Engineer: The target is the DUF718 domain protein from leotiomyceta: MSDELPRRFAQTIKLKPEHVAEYKQVHARVWPEVLAQNEQCNIRDYSIFYDDQSHYLFASFKYVGTDFASDMKRMAENPRVREWWKMTDAFQESLVPGAVSSESVEPSWWKPIEEVFYQP

The starting binder is this nanobody, with each chain numbered sequentially: QVQLQESGGGLVQPGGSLRLSCAASGFTISNKVMGWFRQAPGKEREFVAASRSSTGRTNYADSVKGRFTISTDNAKNTVYLQMNSLNSGDTAVYYCAAALYWSGGHLSAREVFYWGQGTQVTVSS

In silico complex, binder last:
């Protein structure tokens, strides 16, 4: 009925092992324009986790907006975000058949994954 | 181009049944969360049912549990809503929906990526 709680999303992708150090380095100082766009598109609590045995990245975030599709479209139209993705896509290997880049909505570059448990 | 096209709506008497279909084109439903929402005049669009097409896992609004069944046919790229024991409170435009992420529990309109055009269901004697 009341749906005031943030929506929670998770996604996964493979990180190319030869790029692990560089991936961590660029994420230690994410471009301000990218951070601002995430906030403006109602993304909160954005975390990326790396497992060095599987080489998978796992991301989670909360969505506090009212129209996720519209917010994601707005993000993808930002030239600085697209420039950031061009760099980070090169470090990654998509798990989604047919995916070519973060700029494509379908198929998605990161694989959406299911939440199986949540305790507030 | 992405399209969701609903069909199967119509006029039905209380206690009757209808089966709605939603054919998807421009994407494959097999790795999506597919759902149905409805909107009565003057009311907000409300969640009815959702299914993860790959597993068949489902969720329903409390008001329709036991009466409605969502299902998918991945080979036909189509999602269905079987509606039984209809009553006047079920009168609404029914919308097919697709989402990329499963955020748990009920599907929220906020996370829907693709919407259908809607099909009218009217329950009256």

All structures and binding outcomes here are computed predictions, with no measurements behind them.

The first mutant is Phe27Asn+Ser108Lys. The binder's Phe27, in CDR1, rests against target Glu106, and its Ser108, in CDR3, against target Arg7. How does the mutant compare with the start?

Analyst: It is predicted to bind worse, so the start remains the working design. No reliable bound structure emerges. A lysine beside target Arg7 could be repelled, but either mutation may be responsible.

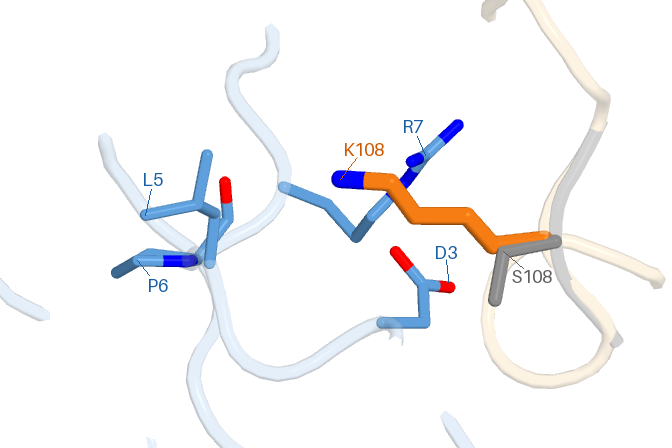
Ser108Lys near target Pro6 and Arg7, with the old side chain gray, the new one orange and target residues blue. These views use one predicted model apiece and draw its polar contacts as dashes; the text counts only contacts that most of the models share.

Engineer: In Lys32Tyr+Ser108Ala+Tyr114Val, the original CDR1 lysine forms a salt bridge with target Glu106, the serine meets target Arg7, and the CDR3 tyrosine grazes target Val105 and Glu106. Is the target held more firmly?

Analyst: No, less firmly in the prediction, and the new contacts are uncertain. Losing the charge pair is a plausible cost, though inseparable from the other changes.

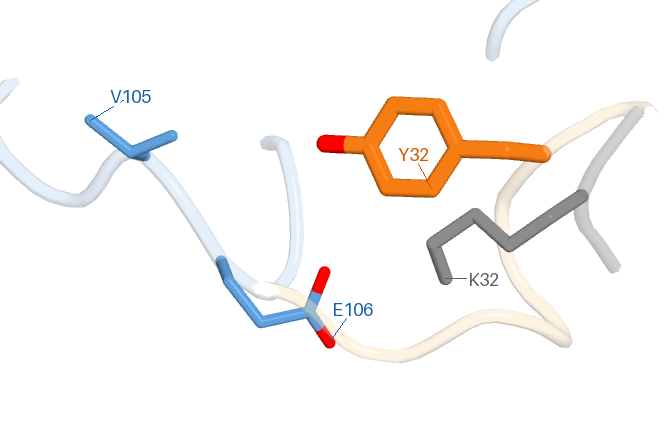
Lys32Tyr beside target Val105 and Glu106.

Engineer: Lys32Tyr+Arg110Gly changes that lysine along with CDR3's Arg110, which hydrogen-bonds to the backbone of target Asp3, Leu5 and Gly65 and lies against target Arg7 and Thr66. What happens to binding?

Analyst: Predicted binding becomes weaker, with no dependable placement. Glycine has no side chain to reach those backbone groups and makes the loop more flexible, which may add to the loss of the lysine's salt bridge.

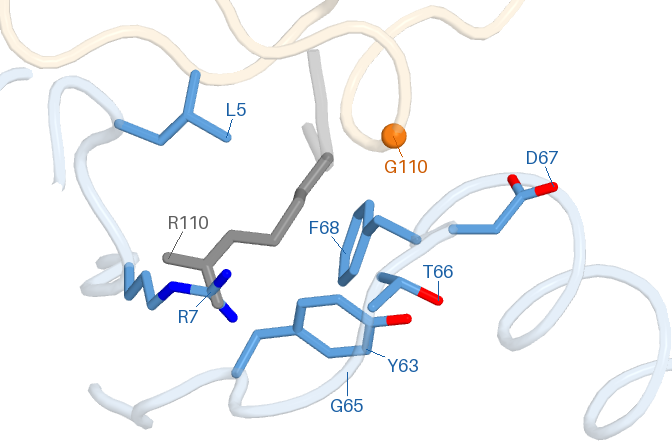
Arg110Gly among target Leu5, Arg7, Gly65 and Thr66.

Engineer: Take Arg52Phe+Ser103Asp+Leu107Ile. Arg52 in CDR2 forms a salt bridge with target Glu114. In CDR3, Ser103 hydrogen-bonds to target Arg7 and touches target Arg8, while Leu107 brushes that same Arg7. How is the interaction altered?

Analyst: The modelled interaction is diminished, and its geometry is unresolved. Aspartate might seem suited to two arginines, but any benefit could be outweighed by removing the CDR2 salt bridge.

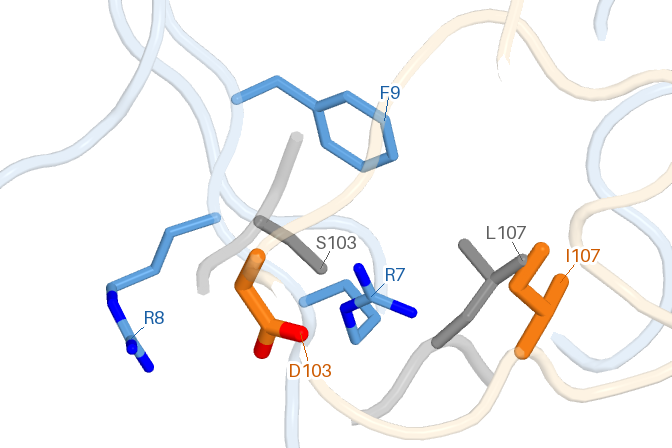
Ser103Asp+Leu107Ile near target Arg7, Arg8 and Phe9.

Engineer: Gly105 in CDR3 has no consistent contact with the target. True or false: Gly105Leu would boost affinity.

Analyst: True, predicted affinity goes up, and this becomes the working design. Leucine makes no lasting contact either, so contacts don't explain the gain. It may restrict the loop to shapes that suit binding.

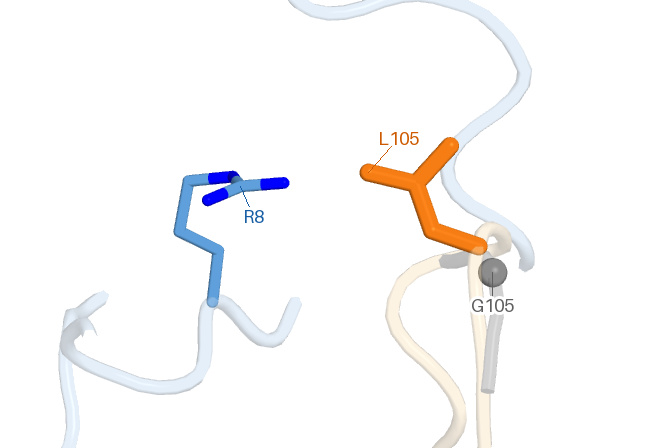
Gly105Leu with target Arg8.

Engineer: Consider Tyr101Trp+Arg110Gly+Glu111Phe, all in CDR3. Tyr101 sits against target Phe9, Phe68 and Pro112 and hydrogen-bonds to target Gln11. Arg110 grips the target backbone and now pairs with target Glu4. Glu111 forms a salt bridge with target Arg7 and touches target Phe9. Does the modelled complex tighten or loosen?

Analyst: It loosens greatly, and no trustworthy arrangement remains. Three well-connected side chains lose their polar interactions together, so the blame can't be divided.

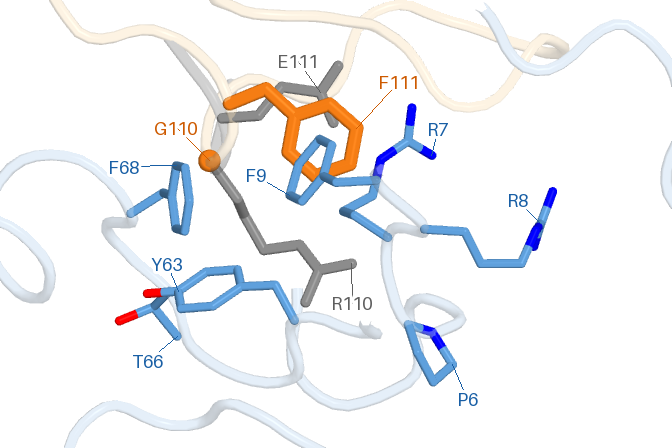
Arg110Gly+Glu111Phe near target Arg7, Phe9, Thr66 and Phe68.

Engineer: Binder Gly104 skims target Glu115, binder His106 makes a backbone hydrogen bond to target Arg7, and binder Glu111 pairs with that arginine. How does Gly104Trp+His106Asp+Glu111Ile compare with the working design?

Analyst: It is predicted to bind far worse, without a clear binding mode. Isoleucine cannot keep the salt bridge, and tryptophan may crowd the loop, though neither effect is isolated.

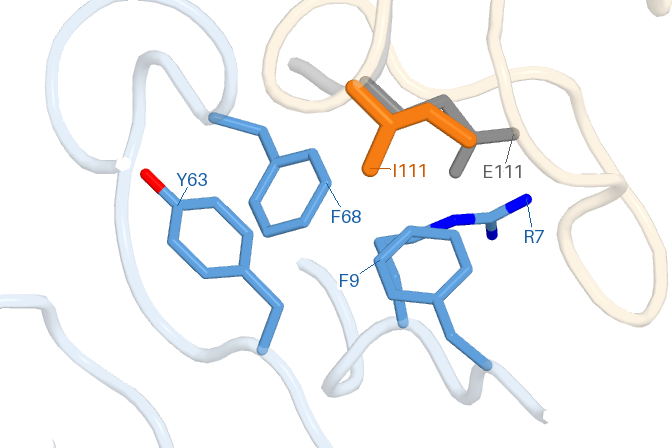
Glu111Ile with target Arg7, Phe9, Tyr63 and Phe68.

Engineer: Trp102 in CDR3 makes only glancing contact with target Phe9. Does Trp102Phe leave the target bound more firmly?

Analyst: No, far less firmly in the model, which can't place the binder reliably. So light a contact doesn't account for that. Perhaps the larger ring supports the loop's own shape.

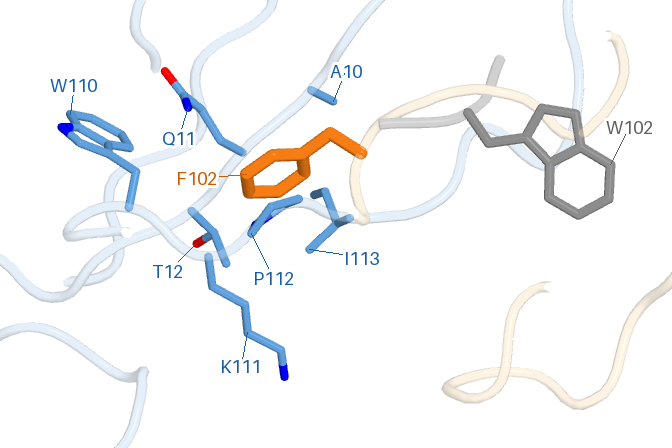
Trp102Phe near target Ala10, Gln11 and Pro112.

Engineer: What does Thr55Gly+His106Ser+Phe113Tyr do to binding? Thr55 in CDR2 has no regular target partner. In CDR3, His106 bonds through its backbone to target Arg7, and Phe113 covers target Phe68, Ala69, Met72 and Val105.

Analyst: Predicted binding becomes stronger, and all three join the working design. Ser106 keeps the backbone bond, which needs no particular side chain, and Gly55 still has no partner. Tyr113 covers the same patch except for target Met72. Binder Tyr101 gains packing with target Ala10, and binder Glu111 with target Arg7. The loop may seat better, but no single mutation can take the credit.

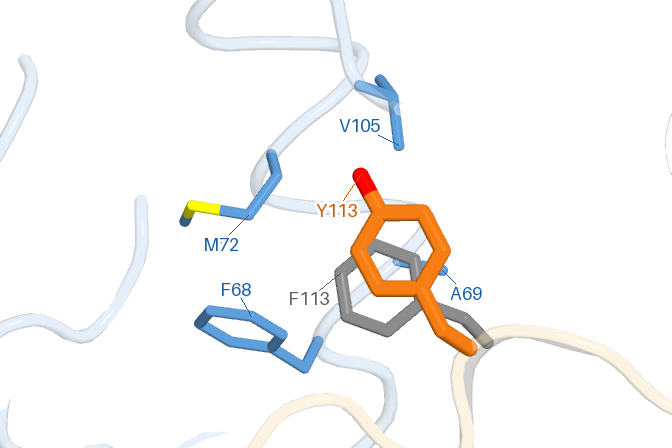
Phe113Tyr with target Phe68, Ala69, Met72 and Val105.

Engineer: Binder Leu105 has no stable target contact, while binder Glu111 touches target Phe9 and pairs with target Arg7. How does Leu105Met+Glu111Trp alter the interaction?

Analyst: The computed interaction is sharply diminished, leaving the contacts undefined. A bulky neutral ring replacing the arginine's charge partner is the likelier cause, although methionine may contribute.

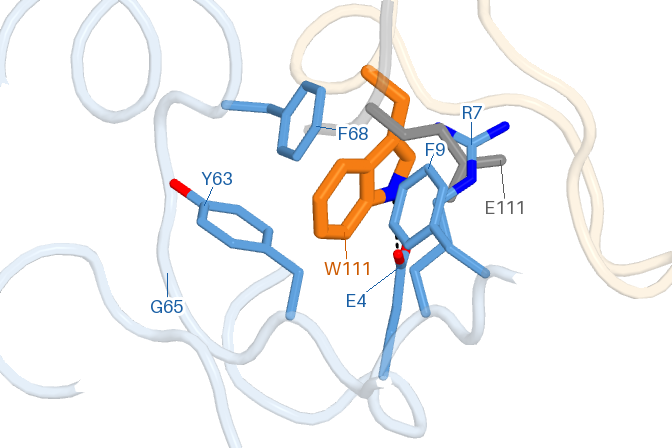
Glu111Trp near target Arg7, Phe9 and Tyr63.

Engineer: Binder Tyr113 lies over target Phe68, Ala69 and Val105. True or false: Tyr113Asn would raise affinity.

Analyst: False; predicted affinity falls steeply, and no convincing complex forms. Asparagine is probably too short and polar to cover this hydrophobic patch.

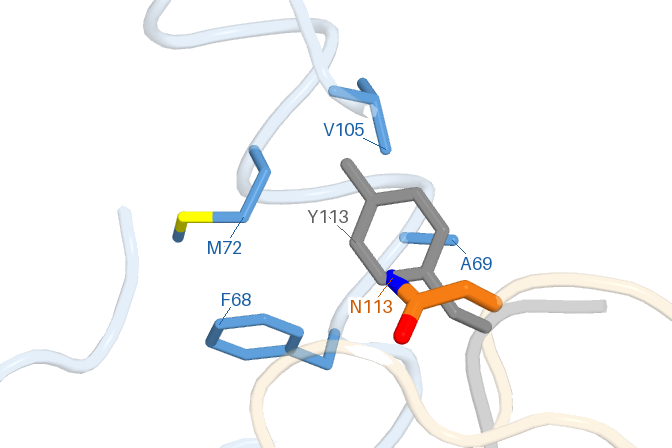
Tyr113Asn with target Phe68, Ala69, Met72 and Val105.

Engineer: Glu111His changes only the binder glutamate that sits against target Arg7 and Phe9. Does it tighten or loosen the modelled complex?

Analyst: It loosens it greatly, with no settled pose. This isolates the position, and fits the mutants carrying phenylalanine, isoleucine or tryptophan there. None supplies a negative charge, suggesting that target Arg7 needs its acidic partner.

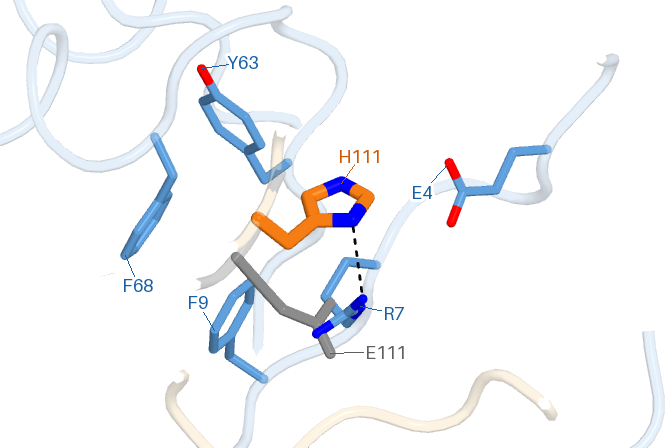
Glu111His near target Glu4, Arg7 and Phe9.

Engineer: Binder Tyr114 just reaches target Val105 and Glu106. After Tyr114Arg, how does the binder compare with the working design?

Analyst: It is expected to bind far worse. Arginine only brushes target Glu106 and forms no salt bridge. Neighbouring binder Tyr113 gains a hydrogen bond to that glutamate but leaves target Phe68 and Ala69. The new bond apparently doesn't repay the lost hydrophobic packing.

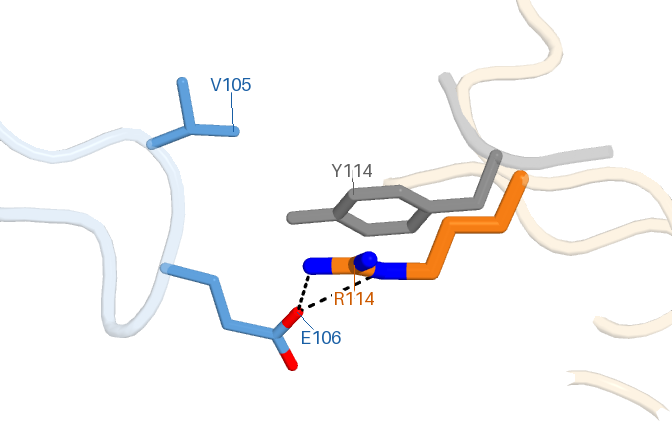
Tyr114Arg beside target Val105 and Glu106.

Engineer: In CDR3, Leu100 lightly touches target Pro112, and Leu107 grazes target Arg7. Does Leu100Phe+Leu107Ala hold the target more firmly?

Analyst: No, much less firmly by prediction. Phe100 meets target Ala36, while Ala107 makes no persistent contact. Binder Tyr101 loses target Ala10, and binder Ser103 loses its hydrogen bond to target Arg7 and its packing with target Arg8. The loop seems to shift away from that strand.

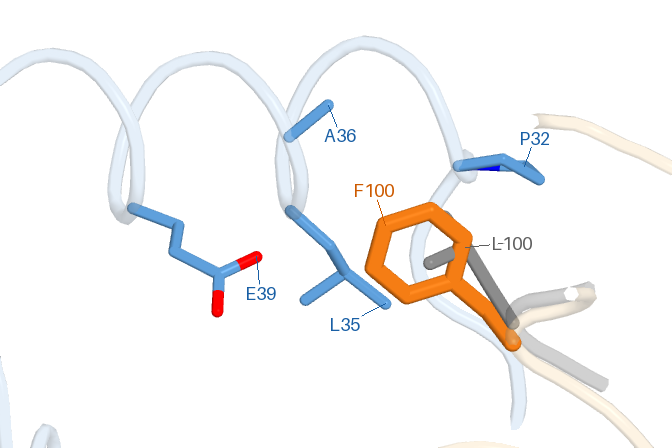
Leu100Phe near target Pro32, Leu35, Ala36 and Glu39.

Engineer: What follows from Phe27Tyr+Tyr101Phe+Leu105Gly? Binder Phe27 leans on target Glu106, binder Tyr101 bonds to target Gln11 amid hydrophobic contacts, and binder Leu105 has no fixed partner.

Analyst: Predicted binding becomes much weaker, and the placement is unclear. Phenylalanine lacks the hydroxyl that probably bonds to target Gln11, and glycine undoes an earlier gain. Either could matter, as could the CDR1 change.

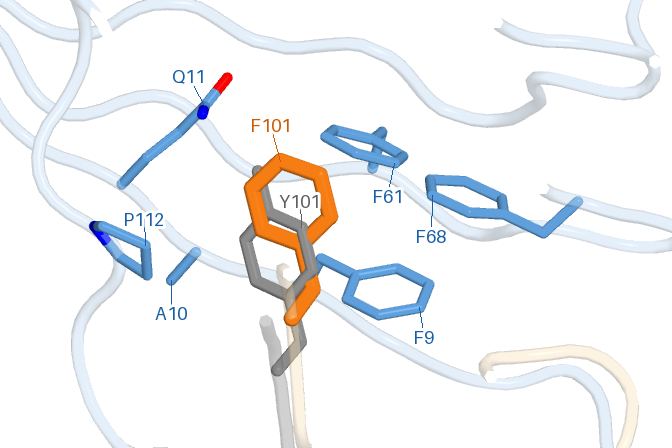
Tyr101Phe among target Phe9, Gln11, Phe68 and Pro112.

Engineer: Binder Lys32 has its salt bridge to target Glu106, and binder Tyr113 covers target Phe68, Ala69 and Val105. How does Lys32His+Tyr113Met alter the interaction?

Analyst: The modelled interaction is enhanced, and both enter the working design. His32 hydrogen-bonds to target Glu106, and Met113 keeps target Phe68 and Ala69, so neither a salt bridge nor a ring seems essential at these sites. Binder Ser103 loses a hydrogen bond to target Arg7, while binder Arg110 no longer holds its charge close to that arginine. Reduced repulsion may help, but the two mutations' shares are unknown.

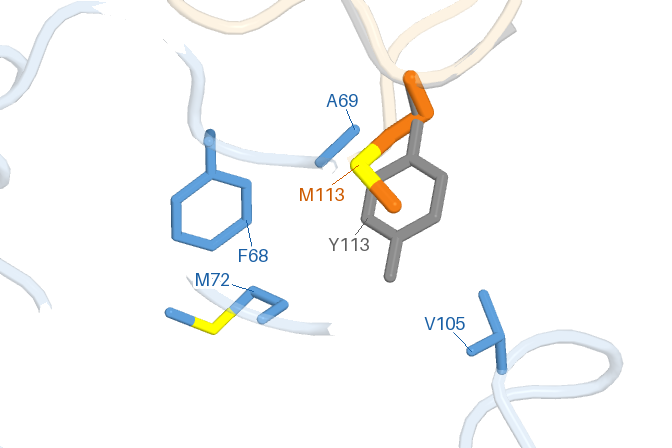
Tyr113Met with target Phe68, Ala69, Met72 and Val105.

Engineer: Binder Trp102 now grazes target Glu115. True or false: Trp102Phe would boost affinity in this background.

Analyst: False; predicted affinity again drops sharply. Phenylalanine keeps the same faint contact, so the interface offers no explanation. A structural role for tryptophan would fit both results.

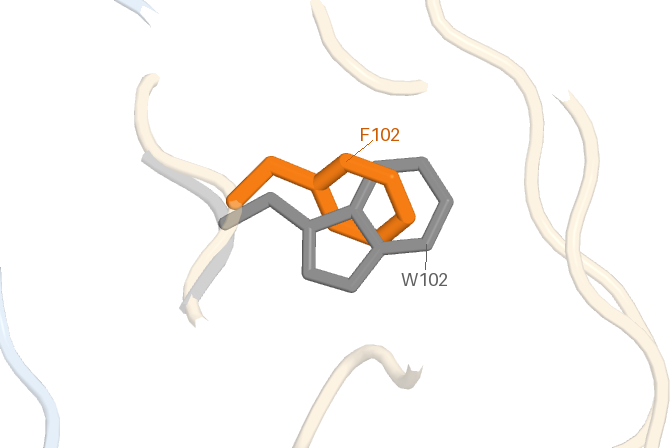
Trp102Phe, with no target residue close enough to be drawn.

Engineer: Consider Arg52Gln+Ser103Tyr+Met113Phe. Binder Arg52 rests on target Glu114, binder Ser103 makes backbone-mediated hydrogen bonds with target Arg7 and Arg8, and binder Met113 covers target Phe68 and Ala69. Does the modelled complex tighten or loosen?

Analyst: It loosens greatly, with no reliable structure to inspect. Phenylalanine occupies binder position 113 in the start, so suspicion leans toward tyrosine crowding the strand or the loss of arginine's charge, though none is isolated.

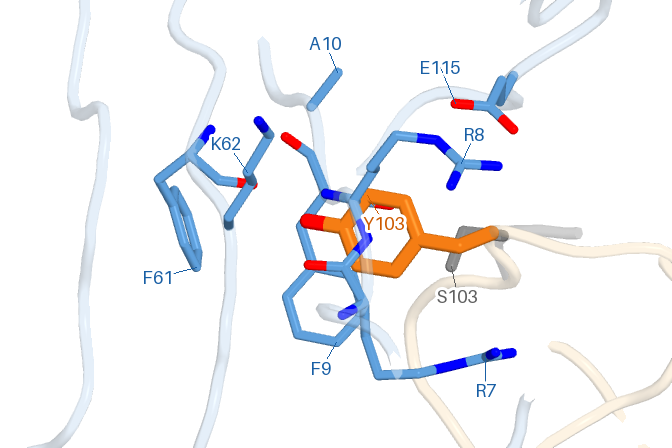
Ser103Tyr near target Arg7, Arg8, Phe9 and Glu115.

Engineer: Which design comes out best overall?

Analyst: The one carrying Lys32His+Thr55Gly+Gly105Leu+His106Ser+Phe113Met. It is predicted to bind far better than the start, with moderate confidence in its interface. Its sequence is: QVQLQESGGGLVQPGGSLRLSCAASGFTISNHVMGWFRQAPGKEREFVAASRSSGGRTNYADSVKGRFTISTDNAKNTVYLQMNSLNSGDTAVYYCAAALYWSGLSLSAREVMYWGQGTQVTVSS

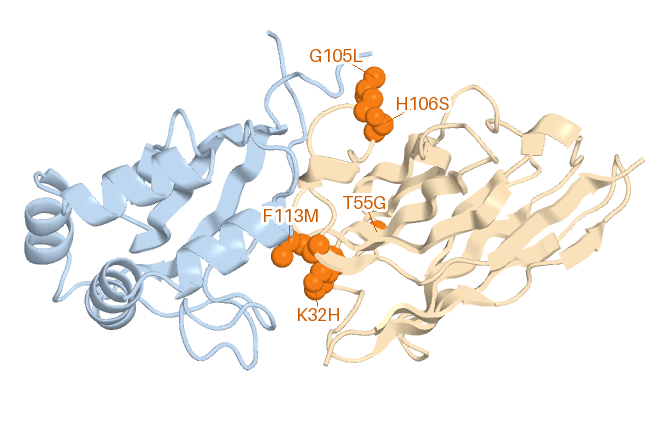
The whole final complex, with the target pale blue, the binder pale orange and side chains that differ from the start as orange spheres.

Engineer: What does this target want from a binder?

Analyst: The predictions favor a CDR3 seated along the target strand from Arg7 to Gln11 and reaching the helix at Phe68 and Ala69. The clearest preferences on the binder are glutamate at 111, opposite target Arg7, and a sizeable, largely hydrophobic side chain at 113, such as methionine or tyrosine. Single mutations also favor tryptophan over phenylalanine at 102, leucine over glycine at 105 and tyrosine over arginine at 114, so sparse contact doesn't make a position free to change.

With less certainty, because they change only in combination, the predictions favor keeping the binder's Tyr101 for its ring and hydroxyl, a small polar Ser103 against the strand, and Arg110 for its bonds to the target backbone. At the edges, binder His32 or Lys32 suits target Glu106, and binder Arg52 suits target Glu114. The changes to avoid are removing the binder's negative charge at 111, putting a short polar residue at 113, and gaining a peripheral contact at the expense of the strand or the hydrophobic patch.